# Mutating a minibinder against a Leptospira DUF1794 protein

The target is a DUF1794 domain-containing protein from Leptospira.

Target sequence: MIEGNETYGPLVHLIGRWEGDKGLDISPEKIGKDVKRYYETVTYEPIGATTNAQSQILTGLYYRQLVSDKSSDQVIHDQTGYWMWEAETGIVFHAFTIPRGTSVVAGGTYAEAGDPIHLEVNAKEGSADWGIIQPPFMTANAKALEFKNILVIRGDHLFYSQELKIQIYGKVFSHTDENSLIRKQS

Starting minibinder: GLIERVRDLLEDPDASQRVKAALMFQLRRENEEAYEDFREKVRELRERFGDDDNSEEAKEVLLEIIEEAFERMPDDEEELAELIERVAR

Here is the predicted structure of the unmutated complex.
Amino acid sequence: MIEGNETYGPLVHLIGRWEGDKGLDISPEKIGKDVKRYYETVTYEPIGATTNAQSQILTGLYYRQLVSDKSSDQVIHDQTGYWMWEAETGIVFHAFTIPRGTSVVAGGTYAEAGDPIHLEVNAKEGSADWGIIQPPFMTANAKALEFKNILVIRGDHLFYSQELKIQIYGKVFSHTDENSLIRKQS
Amino acid sequence: GLIERVRDLLEDPDASQRVKAALMFQLRRENEEAYEDFREKVRELRERFGDDDNSEEAKEVLLEIIEEAFERMPDDEEELAELIERVAR
């Protein structure tokens, strides 16, 4: 049973299954940049309340994101993680690990019950809170420095813009992904 | 006007991504062709000036791109202004 905004705050608007075929991935190469067009499915599923850390009460969503390259139809990204909400503070956070082992806990706040809903979360390598941890090869050769994720949601429409700053090929590059998604079924 | 409000918001270098996200959201809903044109022009700006260039020249080109996008959205300038300011604050 899913409760209203008071239980899940702004995250209630994400619940469900979403599809989009306007994905744009811009990634670094040794020389220049690579531009990929992709399509995806994302599901957000409520997980209820988490109450096992002193006085904190969190609610949240588990998500699964499957991304396929439009030119080859191969799955190029398969990611799961959490979006969590703490009503007492207005904190929202996005936590995930990718197969290369880079793990991110990106945070922000949401205070305004707006329309559309706007969510923004950030993480920086080396921060005690809202940070990035990564395995030795990534630290040495493709170090993630900063992560930002912006979501804009209204009804059955979702846009996201994601940026990961990476130190690779002796320089700092922005790896970006963005897409417009439509809610399906429900 | 609306473009002057955006110019003021872009004094904060972190506001650029928020403004772009708001415009892409709105354009996608209203005018798919304008949405794709805006994305392509933003990508070209990024190629020309780099990922993190906040020079006055880069900002002026971004503002021109944004102004063109505004002209392709037929109405509701106040709704758009409210969205942009809420997101970019």
């Amino acid at each position: 049973m899913i409760e209203g905004n008071e239980t899940y705050g702004p995250l209630v608007h994400l619940i469900g299954r979403w599809e989009g075929d306007k994905g744009l991935d811009i990634s670094p190469e040794k020389i220049g940049k690579d531009v990929k067009r992709y399509y995806e499915t994302v599901t957000y599923e409520p997980i209820g309340a988490t109450t096992n850390a002193q006085s904190q009460i969190l609610t949240g969503l588990y998500y699964r994101q499957l991304v396929s390259d439009k030119s080859s139809d191969q799955v190029i990204h398969d990611q799961t993680g959490y979006w969590m909400w703490e009503a007492e503070t207005g904190i929202v956070f996005h936590a995930f690990t990718i197969p290369r082992g880079t793990s991110v806990v990106a945070g922000g706040t949401y205070a305004e019950a707006g329309d559309p809903i706007h969510l923004e979360v950030n993480a920086k390598e080396g921060s005690a809170d809202w940070g990035i941890i990564q395995p030795p090869f990534m630290t040495a050769n493709a170090k993630a420095l900063e992560f930002k994720n912006i979501l804009v949601i209204r009804g059955d429409h979702l846009f996201y813009s994601q940026e990961l700053k990476i130190q690779i090929y002796g320089k700092v590059f922005s790896h970006t992904d963005e897409n417009s998604l439509i809610r399906k079924q429900s | 006007g609306l473009i002057e409000r955006v110019r003021d918001l872009l004094e904060d270098p972190d506001a650029s991504q928020r403004v772009k996200a708001a415009l892409m959201f709105q354009l996608r809903r209203e005018n798919e062709e304008a949405y794709e044109d805006f994305r392509e022009k933003v990508r070209e700006l990024r190629e020309r000036f780099g990922d993190d260039d906040n020079s006055e020249e880069a900002k002026e080109v971004l503002l021109e791109i944004i102004e063109e996008a505004f002209e392709r959205m037929p109405d509701d300038e106040e709704e758009l202004a409210e969205l942009i300011e809420r997101v970019a604050r």

All structures and changes in binding described here are computed predictions, not measurements.

## Round 1: R18Q

Q: What happens when the binder's Arg18, in helix 2, becomes glutamine?

A: Binding is predicted to weaken greatly, so the starting design remains the parent sequence. Arg18 forms a salt bridge with the target's Glu120, which neutral glutamine cannot reproduce. The variant has no reliable pose, but the lost charge pair is a likely cause.

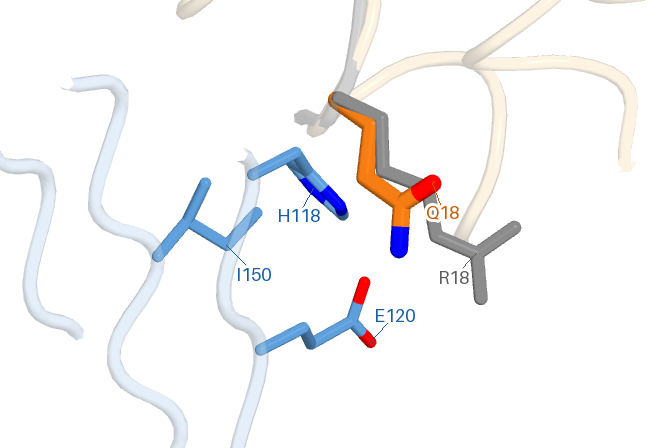
R18Q on the parent's pose near His118, Glu120 and Ile150, with the old side chain gray, the new one orange and target residues blue. In every panel, a dashed line is a polar contact in that particular model; only those that persist from model to model count as bonds in the text.

## Round 2: R28A

Q: How does trimming helix 2's Arg28 to alanine affect binding?

A: The mutation is predicted to strengthen binding and joins the parent sequence. Arg28 rests against the target's Ser180, which alanine only grazes. Elsewhere, binder Asp14 pairs with target Lys148, and binder Gln17 trades target Ile150 and Ser161 for hydrogen bonds to Lys148 and Glu163. Binder Glu32 loses its salt bridge to target Lys22. Removing a bulky side chain may let the helix settle better.

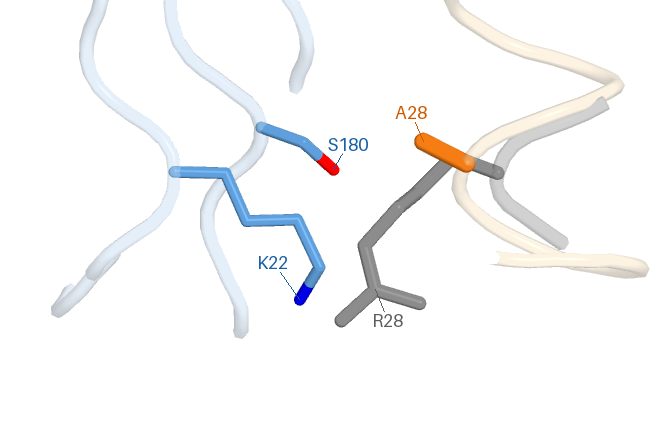
R28A beside target Lys22 and Ser180.

## Round 3: F25I, R39E, L83T

Q: What follows from combining F25I in helix 2, R39E in helix 3 and L83T in helix 5?

A: The variant is far less likely to bind, by the model, and is dropped. In the parent, Phe25 covers a patch including target Pro116, Val152 and Phe159, Arg39 pairs with target Glu178, and Leu83 touches Pro116. Glutamate might repel Glu178, and the smaller side chains might pack poorly, but no dependable pose emerges and the effects cannot be separated.

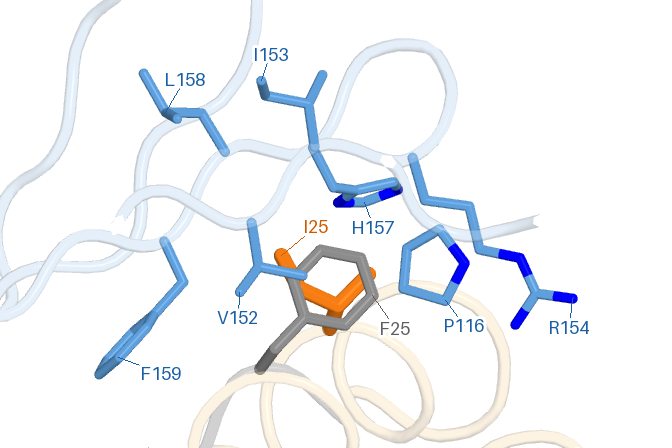
F25I among target Pro116, Val152, His157 and Phe159.

## Round 4: D8G, F25L, R39Q

Q: What about D8G in helix 1, together with F25L and R39Q?

A: This design is predicted to bind more tightly, and all three mutations enter the parent sequence. Binder position 8 makes no lasting target contact before or after. Leu25 keeps most of the patch, giving up target Ile153 and Arg154 and adding Leu158. Gln39 still meets target Leu24 and the Lys22 backbone, and replaces the Glu178 salt bridge with a hydrogen bond. It also removes a positive charge near target Arg37, which may help.

Binder Ala21 now reaches target Val152, and binder Gln26 hydrogen-bonds to target Arg154. The binder's Glu32 regains its salt bridge, while its Asp14 and Glu36 lose theirs. No single mutation can take the credit.

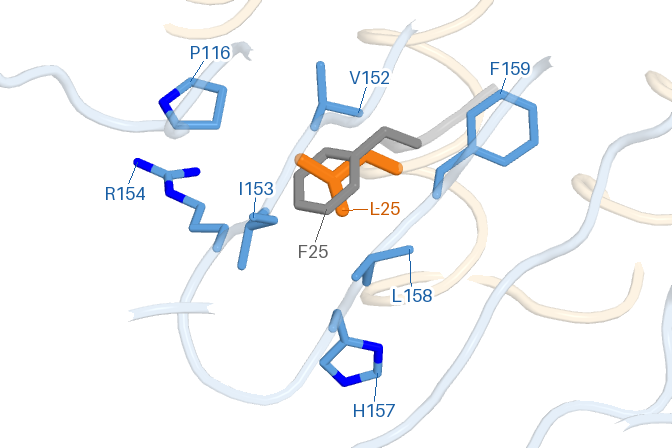
F25L against target Pro116, Val152, Leu158 and Phe159.

## Round 5: Q17R, R29Q, Y35W

Q: How do Q17R and R29Q in helix 2 fare with Y35W in helix 3?

A: They are predicted to impair binding severely, leaving the pose uncertain, and are discarded. Gln17 hydrogen-bonds to target Lys148 and Glu163, Arg29 lies against target Arg154 and His157, and Tyr35 contacts target Lys22, Phe159 and Ser180. Arginine could repel Lys148 and tryptophan could crowd its site, masking any benefit from removing the charge beside Arg154.

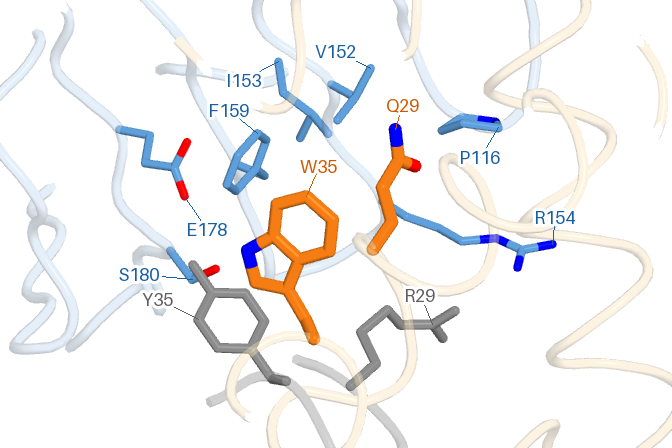
Y35W and R29Q on the parent's pose near target Arg154, Phe159 and Ser180.

## Round 6: R86T

Q: What does threonine do in place of helix 5's Arg86?

A: Predicted binding is about unchanged, and the parent sequence stays. Arg86 hydrogen-bonds to the backbone of target Asp115 but sits near the like-charged Arg154. Threonine only brushes Asp115 and Pro116, so the lost bond and the relieved repulsion may cancel.

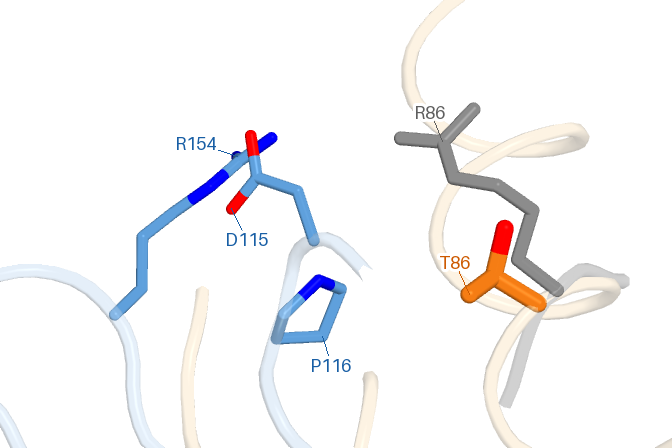
R86T near target Asp115, Pro116 and Arg154.

## Round 7: F49A

Q: What is the effect of shrinking helix 3's Phe49 to alanine?

A: The predicted effect is strongly negative, and Phe49 is kept. Neither side chain contacts the target consistently, so direct contacts do not explain this. Yet binder Ala21, Leu25 and Gln26 lose their contacts with target Val152, Pro116 and Arg154, respectively. The ring may support the binder's own fold.

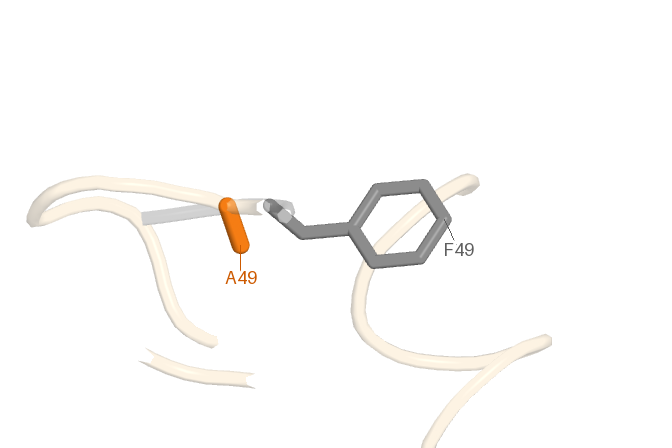
F49A, with no target residue close enough to draw.

## Round 8: A21F, L25Y, D51W

Q: What if the binder takes aromatic residues through A21F, L25Y and the loop mutation D51W?

A: Binding is predicted to weaken sharply, and none is retained. Ala21 and Leu25 both sit against target Val152 and Phe159, where larger rings may not fit. Tryptophan also cannot reproduce Asp51's salt bridge to target Lys33. The model cannot place this variant with confidence, and the cause remains open.

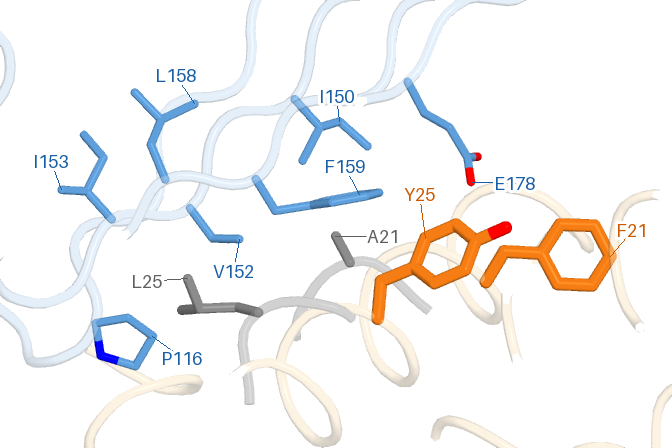
L25Y and A21F on the parent's pose near target Pro116, Val152 and Phe159.

## Round 9: R18S, Q39Y, R46Q

Q: How does R18S perform alongside Q39Y and R46Q in helix 3?

A: The design is much less likely to bind, by the model, and is set aside without a trustworthy pose. Serine cannot form the salt bridge to target Glu120, and tyrosine may be too large for Gln39's site. Arg46 reaches across target Ile26 and hydrogen-bonds to Thr176 and the Ser174 backbone, a span glutamine may not manage. Any of these could contribute.

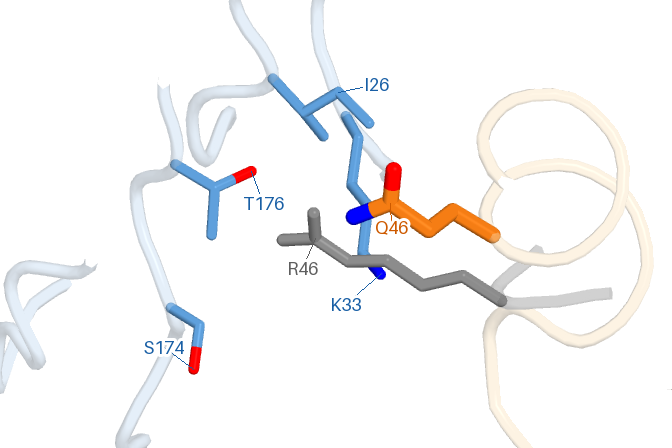
R46Q on the parent's pose near target Ile26, Lys33, Ser174 and Thr176.

## Round 10: R18Y, Q26E, D51Y

Q: What results from R18Y and Q26E in helix 2, plus D51Y?

A: The variant is predicted to bind far more weakly and is not kept. The pose shifts: Tyr18 meets target Ile150 and Ser161 instead of His118 and Glu120, while Tyr51 meets target Glu163 instead of Lys33 and Ser174. Glu26 gains a salt bridge to target Arg154 and a hydrogen bond to His157, apparently too little to offset the lost charge pairs.

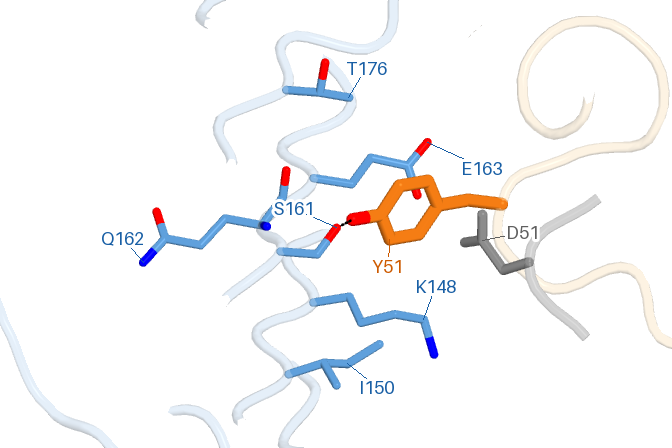
D51Y near target Lys148, Glu163 and Thr176, with the old binder laid onto the new pose.

## Round 11: R43I

Q: How does isoleucine compare with arginine at position 43 in helix 3?

A: The predicted effect is roughly neutral, so Arg43 stays. Both side chains lie against target Leu24 and Val35, suggesting that arginine's hydrocarbon stem already does this job. Removing its charge near target Arg37 brings no evident gain.

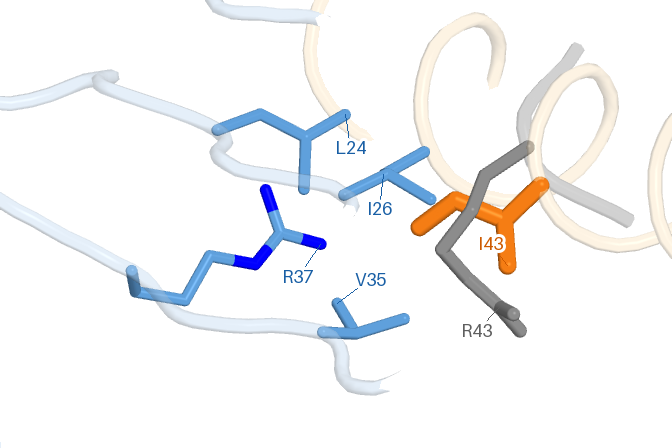
R43I beside target Leu24, Val35 and Arg37.

## Round 12: R18K, Q39E, R46K

Q: What happens with lysines at binder positions 18 and 46 and glutamate at 39?

A: The combination is predicted to impair binding greatly and is rejected, with no convincing pose. Lysine keeps the charge but lacks arginine's reach and forked hydrogen-bonding tip, which may matter at target Glu120 and Thr176. Glu39 would put a negative charge beside target Glu178. These possibilities are not tested separately.

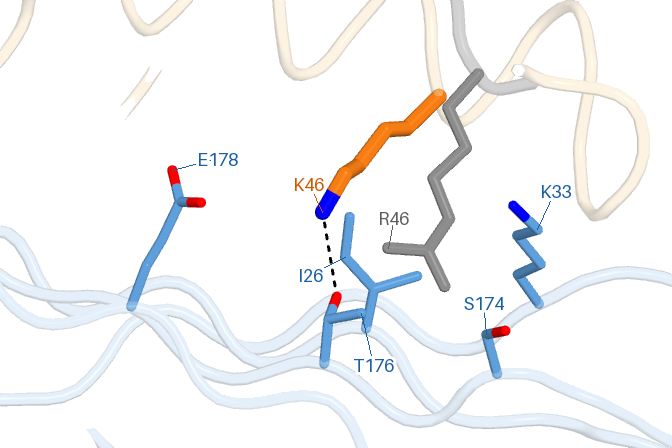
R46K near target Ile26, Lys33, Ser174 and Thr176.

## Round 13: E36K

Q: What does reversing the charge of helix 3's Glu36 do?

A: It is predicted to weaken binding substantially, and the parent sequence stands. Glu36 lies against target Lys22. The variant's placement is unresolved, but repulsion between the lysines is a plausible explanation.

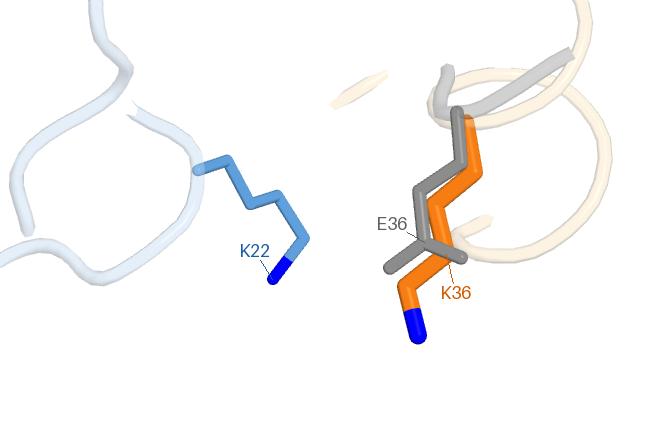
E36K on the parent's pose beside target Lys22.

## Round 14: E32F, E36R, L83F

Q: How do E32F and E36R in helix 3 fare with L83F?

A: The predicted effect is large and negative, so none carries forward. Phenylalanine removes Glu32's salt bridge to target Lys22, and Arg36 would bring a positive charge toward that lysine, echoing E36K. Phe83 might also crowd target Pro116. With no credible pose, these remain inferences.

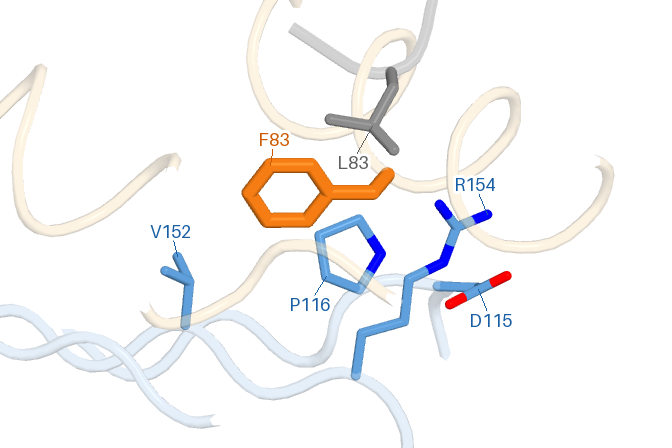
L83F on the parent's pose near target Asp115, Pro116, Val152 and Arg154.

## Round 15: M24D

Q: What follows when helix 2's Met24 becomes aspartate?

A: The binder is far less likely to bind, by the model, and Met24 remains. Methionine offers a nonpolar surface to target Phe159. Aspartate gives no well-defined complex, probably because it sacrifices that packing and puts a charge against the ring, near target Glu178.

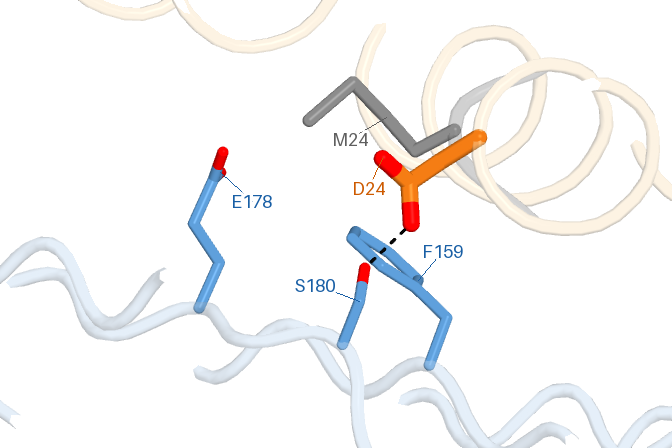
M24D near target Phe159, Glu178 and Ser180.

## Round 16: M24R, Q39M, D51E

Q: What is the combined effect of M24R, Q39M and D51E?

A: The variant is predicted to bind much more weakly, cannot be placed reliably, and is dropped. Arg24, like aspartate, would bring a charge to target Phe159. Met39 cannot match glutamine's hydrogen bonds, and the longer Glu51 may misalign with target Lys33 and Ser174. Their individual shares are unknown.

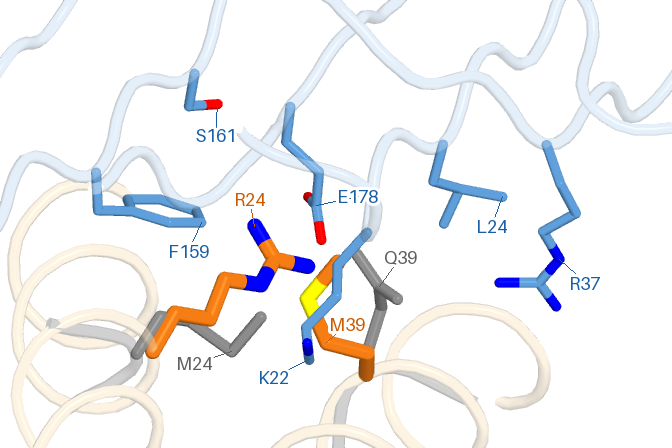
Q39M and M24R on the parent's pose near target Lys22, Leu24, Phe159 and Glu178.

## What this target wants

The best design comes from round 4 and carries D8G, F25L, R28A and R39Q. It has a confidently modelled interface and is predicted to bind far more tightly than the starting design.

Best sequence: GLIERVRGLLEDPDASQRVKAALMLQLARENEEAYEDFQEKVRELRERFGDDDNSEEAKEVLLEIIEEAFERMPDDEEELAELIERVAR

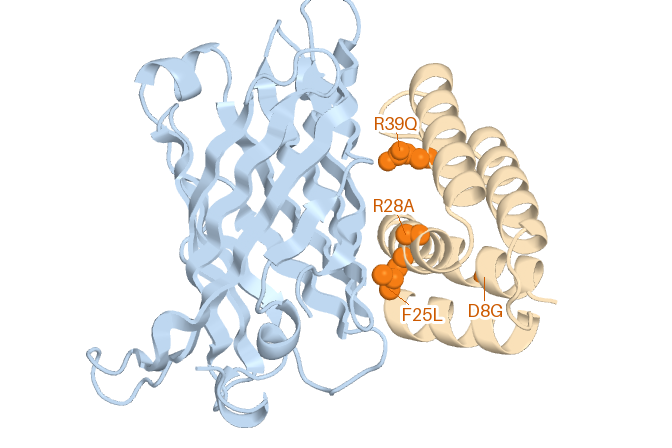
The whole complex, with the target pale blue, the binder pale orange and the mutated side chains as orange spheres.

The predictions favor a nonpolar center on helix 2, with Ala21, Met24 and Leu25 covering the target's Val152 and Phe159, and a small residue at binder position 28. Around it they favor matched charges: binder Arg18 for target Glu120, and an acidic Glu36 facing target Lys22.

Binder Gln17, Glu32, Tyr35, Gln39, Arg46, Asp51 and Leu83 add hydrogen bonds, salt bridges and packing, though each is changed only alongside other mutations, so its own worth is less certain. Binder positions 43 and 86 tolerate the substitutions tried.

The predictions argue against a charge at binder position 24, a positive residue at 36, replacing Arg18, and stripping away Phe49, even though it makes no steady contact with the target.